Substitutions in an antibody Fv against a glutaredoxin-like domain

Target, the glutaredoxin-like domain (DUF836) from the pseudomallei group: MSSAARFTLYGRGWCHLCDDMRDALAPVAAEFSAGVDYVDIDADPALVARYDEDVPVLLLDGIEVCRHRFDDARVREALARRAP

Starting Fv: VH: EVQLVESGPALVKPTQTLTLTCSFSGFSLSDSRIGLSWIRQPPGKALEWLALIKVRSSEDYITYSSSLKTRLTISKDTSKSQVVLTMTNMDPVDTATYYCARGVEPSKRSGVAFDLWGRGTLVTVSS VL: QPVLTQPPSASGTPGQRVTISCSGSSSNIGVYRVSWYQQVPGTAPKLLIYGNSNRPSGVPDRFSGSKSATSASLAISGLQSEDEADYYCAAQDRSNPFALVFGGGTKLTVL

Folding the sequences together gives this model.
Amino acid sequence: MSSAARFTLYGRGWCHLCDDMRDALAPVAAEFSAGVDYVDIDADPALVARYDEDVPVLLLDGIEVCRHRFDDARVREALARRAP
Amino acid sequence: EVQLVESGPALVKPTQTLTLTCSFSGFSLSDSRIGLSWIRQPPGKALEWLALIKVRSSEDYITYSSSLKTRLTISKDTSKSQVVLTMTNMDPVDTATYYCARGVEPSKRSGVAFDLWGRGTLVTVSS
Amino acid sequence: QPVLTQPPSASGTPGQRVTISCSGSSSNIGVYRVSWYQQVPGTAPKLLIYGNSNRPSGVPDRFSGSKSATSASLAISGLQSEDEADYYCAAQDRSNPFALVFGGGTKLTVL
Repeated sequence: MSSAARFTLYGRGWCHLCDDMRDALAPVAAEFSAGVDYVDIDADPALVARYDEDVPVLLLDGIEVCRHRFDDARVREALARRAP
Repeated sequence: EVQLVESGPALVKPTQTLTLTCSFSGFSLSDSRIGLSWIRQPPGKALEWLALIKVRSSEDYITYSSSLKTRLTISKDTSKSQVVLTMTNMDPVDTATYYCARGVEPSKRSGVAFDLWGRGTLVTVSS
Repeated sequence: QPVLTQPPSASGTPGQRVTISCSGSSSNIGVYRVSWYQQVPGTAPKLLIYGNSNRPSGVPDRFSGSKSATSASLAISGLQSEDEADYYCAAQDRSNPFALVFGGGTKLTVL
């Protein structure tokens, strides 16, 4: 068994889609005991250059799962691929 | 009806703390697309943004004008549908009309816009 | 405070097209969308343009907005006497710390 699953959610302070994705992710992450790191791209010019208007962007263990809107099916599929 | 109403003292003495209340109706701050800001305008001068609060299911998102942040506190009272601004150590240069404004993001990536404004409340700081 | 720069005044006669500029930087207009506000003297500001170029319901189509690089522009075609007001641009600014900023305002006179 590898370490616990870890999501990264790239977003902005004022971003309703980012807030919606965070709210949708929370119960799924809790169900799988996965960590969630929220990253405000405006704190880092390199992240702004990379993600800019594409936020929110959701990664699981560094690999993008979905962006803009929460995709429950893709997220659960990605989590299932990690399970033994 | 959707509306914002500012309330607070019309006159404040130098060094006192100003407390302003924005009472809102017709919408919910729990809407992830909505936040509230305070914006002021000295007589005959430009608009100046002061503070923003956006309510979240977790920690609220709060930001302040960098030049004034040590003097400002914004908070909410969800039971009263109110947002409160305090500003410490008032000075005559702080004389202004103070507005409460609703910030929205009308569509994806449209950016923040203030689509609803209260009528404003004039605060005079005079010894 | 970093500010969006607007001309302090502008003027035109009824029927003319007038433009009002808003100059910013890579920390604001260069990366964030612009909104515009109309303020008739003695009243609260009113949202005129959001997302660089979108009009909210009730705003006449003779008002238009645009953005290029780090500058934005508000255009008013078919100028009317009722357009006499102060106009403000606004945008987010990511200079440290994060802020919202307004331009200095432009007083439009209809001659």

The site centres on a target loop, R12 to C15, which carries W14 and leads into a helix bearing H16, D19, R22 and D23. Nearby lie D42, V48 and an acidic stretch from D52 to D54. At the start, heavy L52, K54, E105 and V112 gather around W14, while heavy R56, heavy R109 and light R33 form salt bridges with D19, D54 and E53 respectively.

All structures and effects reported here are computed by prediction, and none is measured. Numbering is sequential along each chain. Binder residues are labelled heavy or light, and unlabelled residues belong to the target. Each variant is built on and compared with the incumbent, the best design so far.

Heavy S32V + G35E + E105D + S107A gives a predicted loss. The variant has no reliable pose, so only the old contacts offer clues. Heavy S32 in CDR-H1 hydrogen bonds to D20, which a valine side chain cannot do. Heavy E105 in CDR-H3 rests against W14 and hydrogen bonds to H16, and aspartate may be too short for this. Heavy G35E also puts a charge near W14, while heavy S107 only grazes H16 to begin with. The four effects cannot be separated.

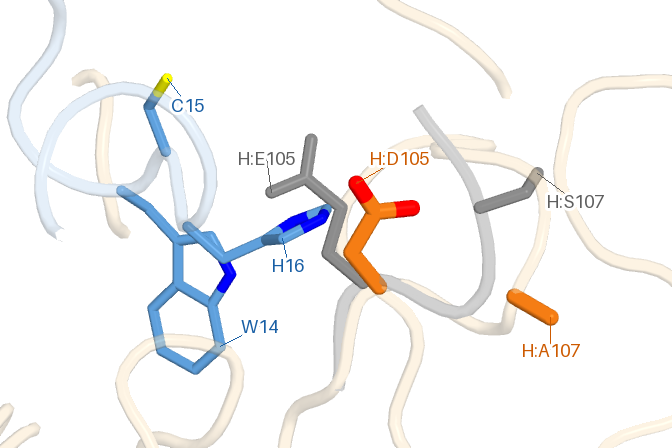
Heavy E105D and S107A, laid onto the earlier pose, by target W14, C15 and H16, with old side chains gray, new ones orange and target residues blue. Throughout, dashed lines are the polar contacts of just the one model drawn; the text goes by what most predictions agree on, which may be fewer bonds.

With heavy V104F + light Y32D, the prediction is about unchanged. The larger heavy F104 still only brushes W14. In CDR-L1, light D32 gives up the tyrosine's hydrogen bond to D42, as might be expected of one acid facing another. Elsewhere, heavy K108 gains a hydrogen bond to the E53 backbone and heavy R109 loses one. The starting design stays.

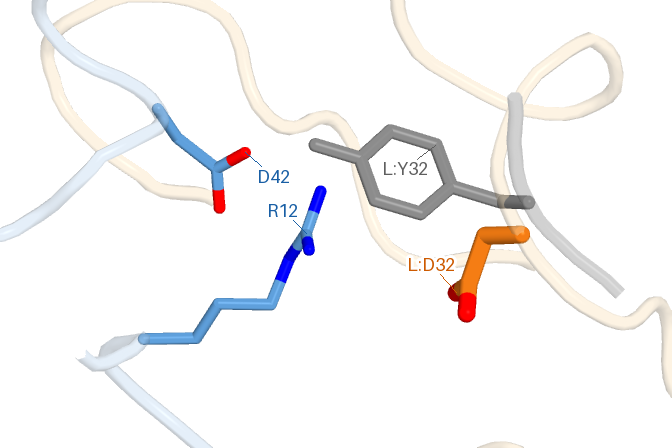
Light Y32D with target R12 and D42.

Heavy R33Y + R109Y also comes out about level. The substitutions remove one arginine that lies against H16 and another that bonds to the E53 backbone and pairs with D54. The model cannot place this variant with confidence, so whether the tyrosines replace those contacts is unknown, and neither is kept.

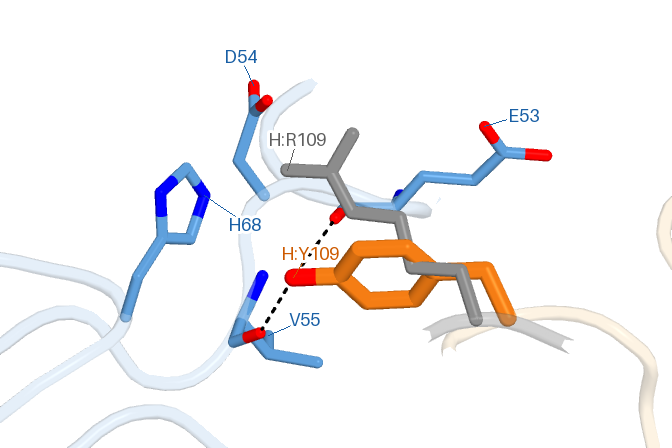
Heavy R109Y with target E53, D54, V55 and H68.

A predicted loss follows from heavy L52D. This CDR-H2 leucine sits against the indole of W14, and the variant has no dependable pose. A short, charged side chain probably makes a poor substitute for a nonpolar surface against the ring.

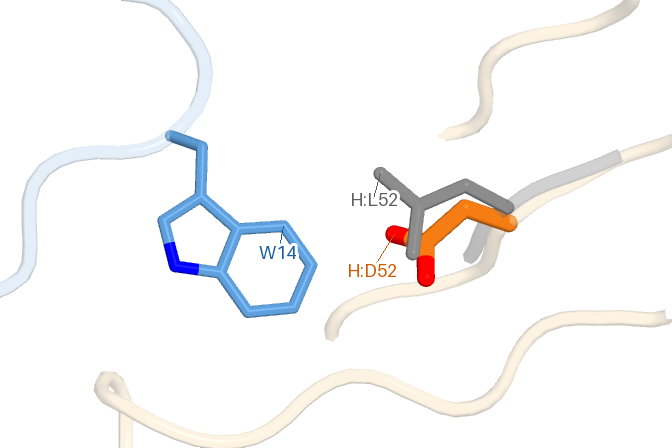
Heavy L52D, laid onto the earlier pose, beside target W14.

Heavy G103I + light R94A makes little predicted difference. Heavy I103 now packs against W14, which the glycine hardly reached, but heavy E105 loses its packing on W14 and H16 and its bond to the H16 backbone. In CDR-L3, light A94 drops the arginine's contact with V48 and only skims D42. The changes may offset each other, and the incumbent stands.

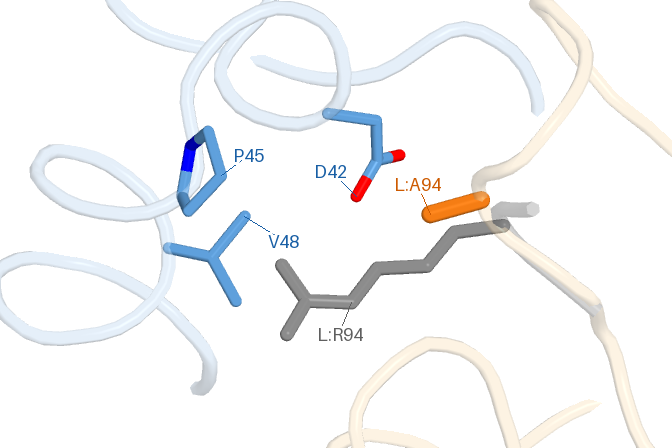
Light R94A with target D42, P45 and V48.

For heavy R109Y + V112A and light R33Y + R94T together, the result is a predicted loss. The set removes salt bridges to D54 and E53, shrinks a side chain touching W14, and replaces the arginine that reaches V48. No trustworthy pose emerges, and no single substitution can be blamed.

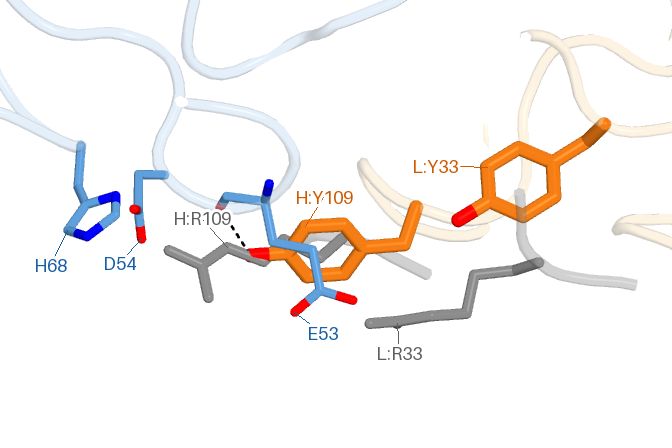
Heavy R109Y and light R33Y with target E53, D54 and H68.

Heavy L52W + light Y32T is a predicted loss as well, again with an uncertain pose. Tryptophan keeps heavy position 52 hydrophobic but may crowd W14, and threonine is probably too short to make the light tyrosine's hydrogen bond to D42. Either could account for the result.

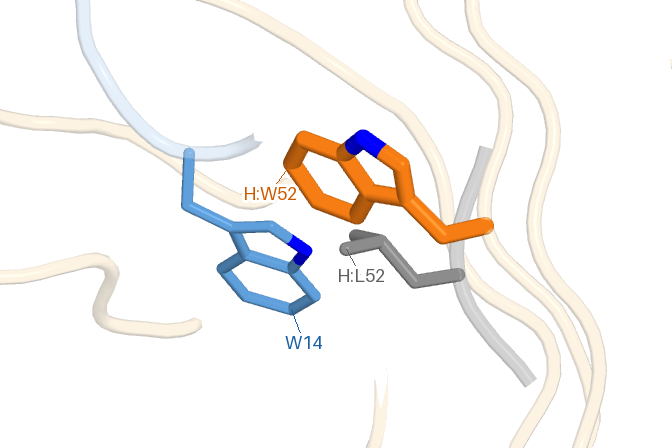
Heavy L52W beside target W14.

Light R94L on its own brings a predicted loss. The arginine lies against V48, which might seem to invite a hydrophobic replacement, yet the leucine variant does not settle into a clear pose. Alanine was tolerated here alongside heavy G103I, so lost charge is an incomplete explanation. The branched shape of leucine may fit poorly.

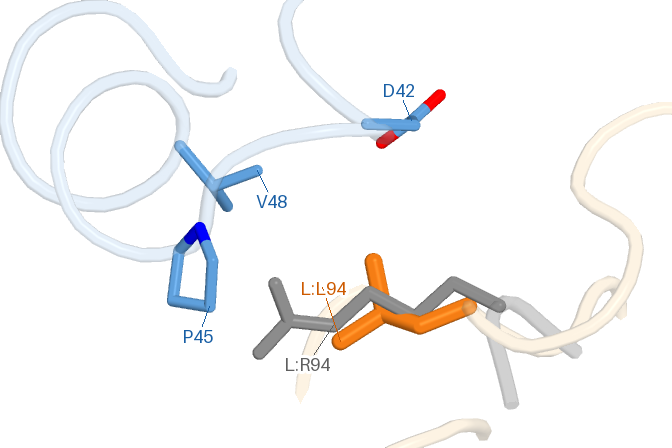
Light R94L, laid onto the earlier pose, with target D42, P45 and V48.

The prediction hardly moves for heavy I34F + R56I. Heavy I34 is only at the fringe of W14. Heavy R56 in CDR-H2 has mixed surroundings, pairing with D19 but lying close to the positive R22, so isoleucine would remove both an attraction and a repulsion. The pose is too uncertain to confirm this, and the pair is set aside.

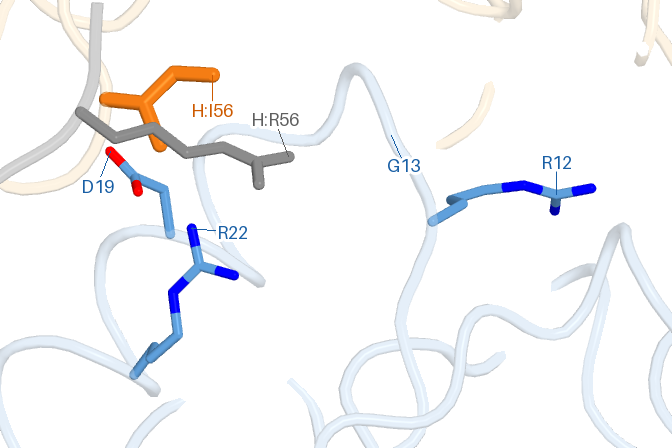
Heavy R56I with target R12, G13, D19 and R22.

Heavy K108Y leaves the predicted interface about as good as before. Like the lysine, the tyrosine packs against L17 and H68 and hydrogen bonds to H68, although heavy E105 slips off W14. This CDR-H3 position does not appear to need a positive charge. The incumbent is unchanged.

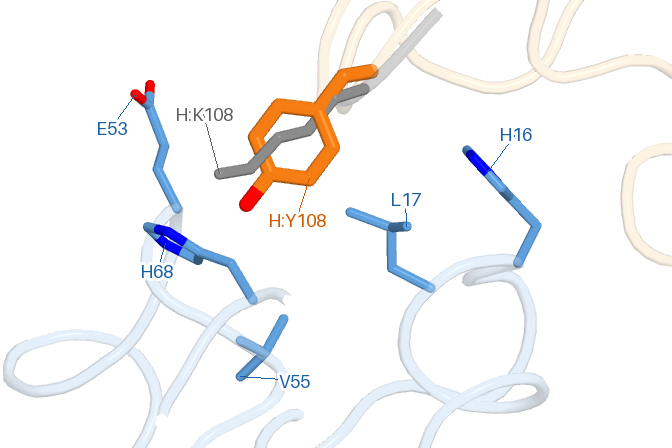
Heavy K108Y with target H16, L17, E53, V55 and H68.

Heavy R56G produces a predicted loss, with no well-defined pose. Glycine removes the D19 salt bridge, but so did isoleucine in a pair that held level. Side-chain bulk or backbone restraint may therefore matter here, beyond charge alone.

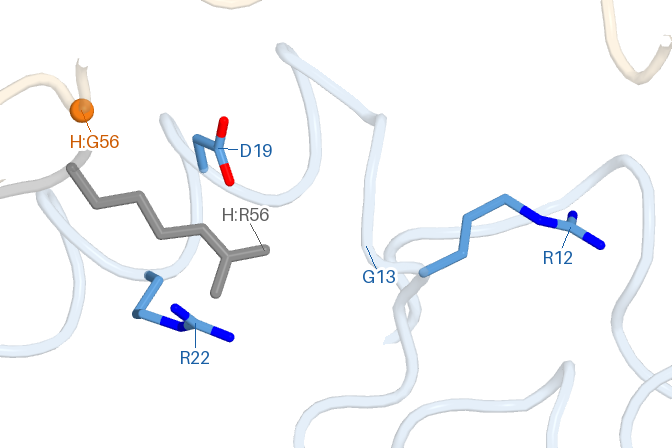
Heavy R56G with target R12, G13, D19 and R22.

One residue along, heavy S57G yields a predicted gain and becomes the incumbent. The serine's hydrogen bond to D23 disappears, and the glycine only grazes D19 and D23. The pose shifts, bringing heavy E105 against C15, light F98 against G13 and light R33 into a salt bridge with D52. Heavy Y61 leaves G13 and heavy K108 leaves H68. A smaller, more flexible residue plausibly lets the Fv seat itself better, at the price of some contacts.

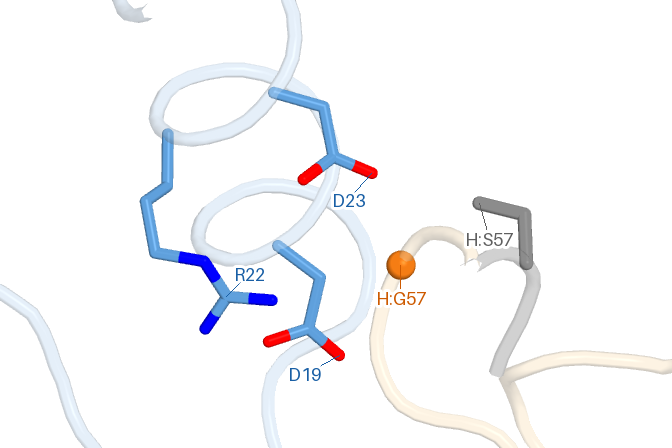
Heavy S57G, with the old binder laid onto the new pose, by target D19, R22 and D23.

On this background, heavy K108H + light R33K is a predicted gain, and both are carried forward. Heavy position 108 goes from slight contact with E53 to slight contact with L17. Light position 33 remains positive, and its salt bridge moves from D52 to E53. Heavy R109 gains a bond to the E53 backbone, while heavy E105 loses contacts with W14, C15 and the H16 backbone. These exchanges do not clearly explain the gain or assign it to either substitution.

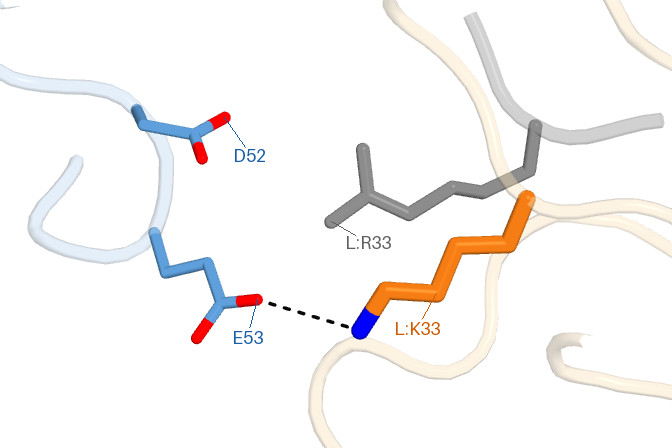
Light R33K with target D52 and E53.

Combining heavy G57W + R109Q with light R94G + P97M results in a predicted loss. Heavy W57 packs against D23 and A26. Heavy Q109 stays against E53 and bonds to R12, but lacks the arginine's links to D54, H68 and the E53 backbone. Light G94 gives up contact with D42, and light M97 makes no lasting contact where proline brushed G13 and W14. The pose shifts and light F98 comes away from G13 and W14, so a weaker hold by CDR-L3 may outweigh the new packing.

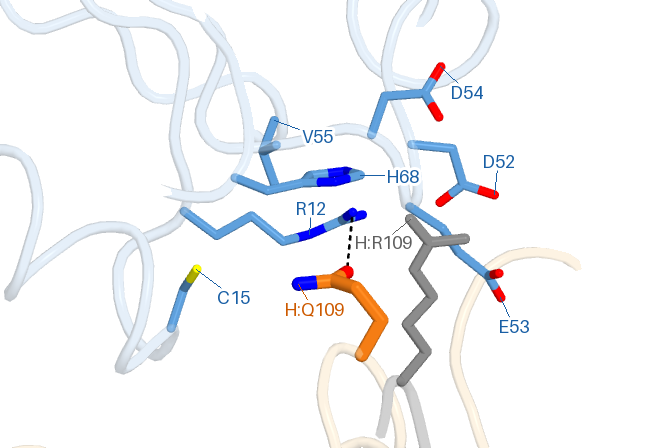
Heavy R109Q with target R12, C15, D52, E53, D54, V55 and H68.

Light R94L + F98Y causes a large predicted loss, and the pose becomes unreliable. In the incumbent, light R94 lies against D42 and bonds to its backbone, which a leucine side chain cannot do. Light F98 covers G13 and W14, where an added hydroxyl might not fit. Since the leucine was already unfavorable alone, the tyrosine's share is unclear.

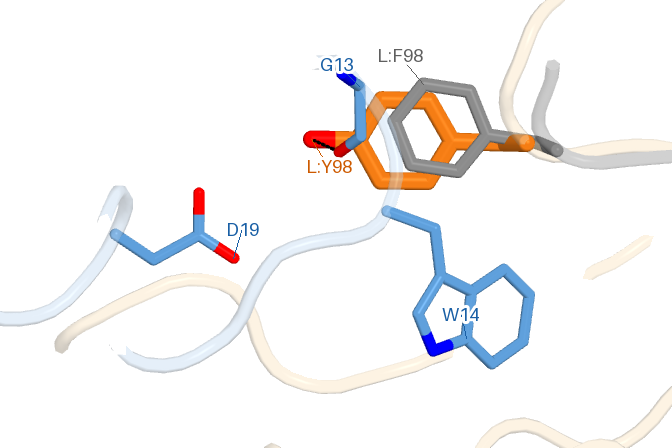
Light F98Y with target G13, W14 and D19.

The predicted loss from heavy L52Y + K54Y is also large. Both original side chains lie against W14, the lysine presumably through its aliphatic stem. Two rigid rings may overfill that space, though there is no firm pose to show it. Every variant that replaces heavy L52 has now fared worse.

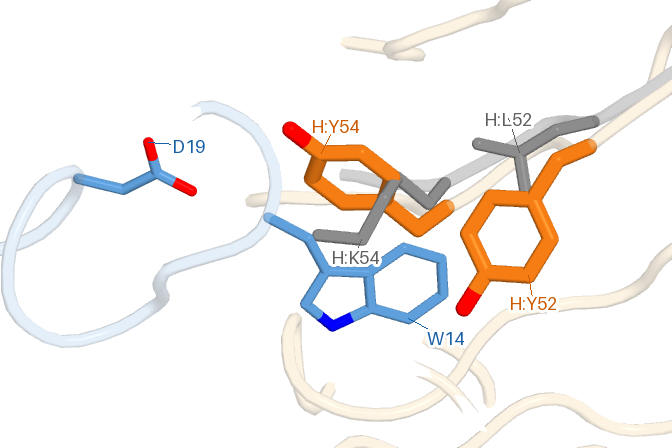
Heavy L52Y and K54Y, laid onto the earlier pose, with target W14 and D19.

Heavy R109G delivers a predicted gain and takes over as the incumbent. The arginine has a salt bridge to D54, hydrogen bonds to H68 and the E53 backbone, and packing against E53, whereas glycine is barely in contact with E53. However, neighboring heavy H108 now bonds to the backbones of E53 and V55. Glycine may give CDR-H3 the room or flexibility to make these bonds, which the tyrosine and glutamine tried here would not offer.

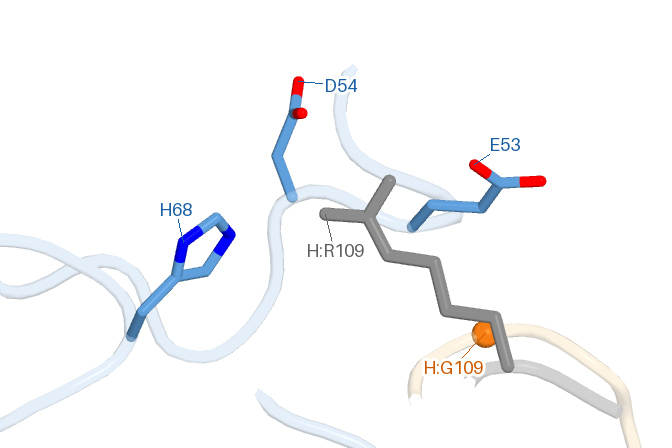
Heavy R109G with target E53, D54 and H68.

Heavy P106A + V112P with light Y32F + K33R registers a predicted gain, and all four are kept. Heavy position 106 has no stable target contact before or after, and heavy P112 packs on W14 as valine did. Light F32 stays against D42 without the hydroxyl's hydrogen bond. Light R33, the starting residue restored, keeps the salt bridges that lysine makes to D52 and E53 in the incumbent and adds packing on E53, despite lying near the positive R12. Heavy S32 gains contacts with H16 and D19, and heavy E105 returns to W14. Light R94 loses its bond to the D42 backbone, and light F98 its packing on W14. Moving a proline could reshape CDR-H3, but the gain belongs to the set as a whole.

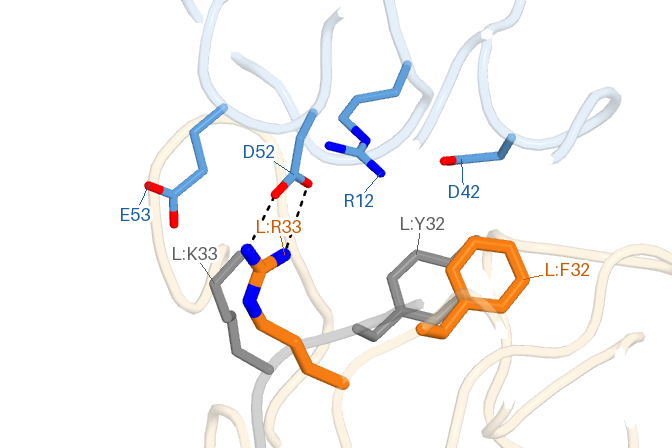
Light K33R and Y32F with target R12, D42, D52 and E53.

This variant is the overall best, with a large predicted gain over the start and a confidently modelled interface. It carries heavy S57G + P106A + K108H + R109G + V112P and light Y32F.

Final Fv: VH: EVQLVESGPALVKPTQTLTLTCSFSGFSLSDSRIGLSWIRQPPGKALEWLALIKVRGSEDYITYSSSLKTRLTISKDTSKSQVVLTMTNMDPVDTATYYCARGVEASHGSGPAFDLWGRGTLVTVSS VL: QPVLTQPPSASGTPGQRVTISCSGSSSNIGVFRVSWYQQVPGTAPKLLIYGNSNRPSGVPDRFSGSKSATSASLAISGLQSEDEADYYCAAQDRSNPFALVFGGGTKLTVL

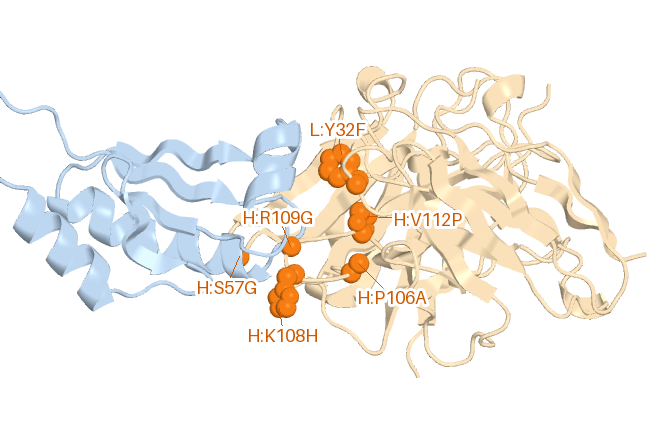
The final complex, with the target pale blue, the binder pale orange and side chains that differ from the start as orange spheres.

The predictions favor a binder that encloses W14 with moderately sized side chains. In the final model, heavy L52, K54, E105 and P112 pack against it, and the backbones of heavy S110 and light F98 hydrogen bond to it. Heavy E105 also spans C15 and bonds to H16, a role that seems suited to a long polar side chain. Along the helix, heavy R33 bonds to H16, heavy S32 to D19 and heavy S58 to D23.

Beside the acidic D52 and E53, the predictions favor a positive residue at light 33, with heavy S107 and H108 also meeting E53. An aromatic ring at light 32 covers D42 without needing a hydroxyl, light F98 covers G13, and light R94 reaches P45 and the A43 backbone. Glycine is favored at heavy 57 and 109, even though each displaces a side chain with direct polar contacts.

The substitutions to avoid on the clearest evidence are aspartate at heavy 52, glycine at heavy 56 and leucine at light 94, each a predicted loss alone. Bulky aromatics at heavy 52 and 54 also look unfavorable, although they appear only in combinations.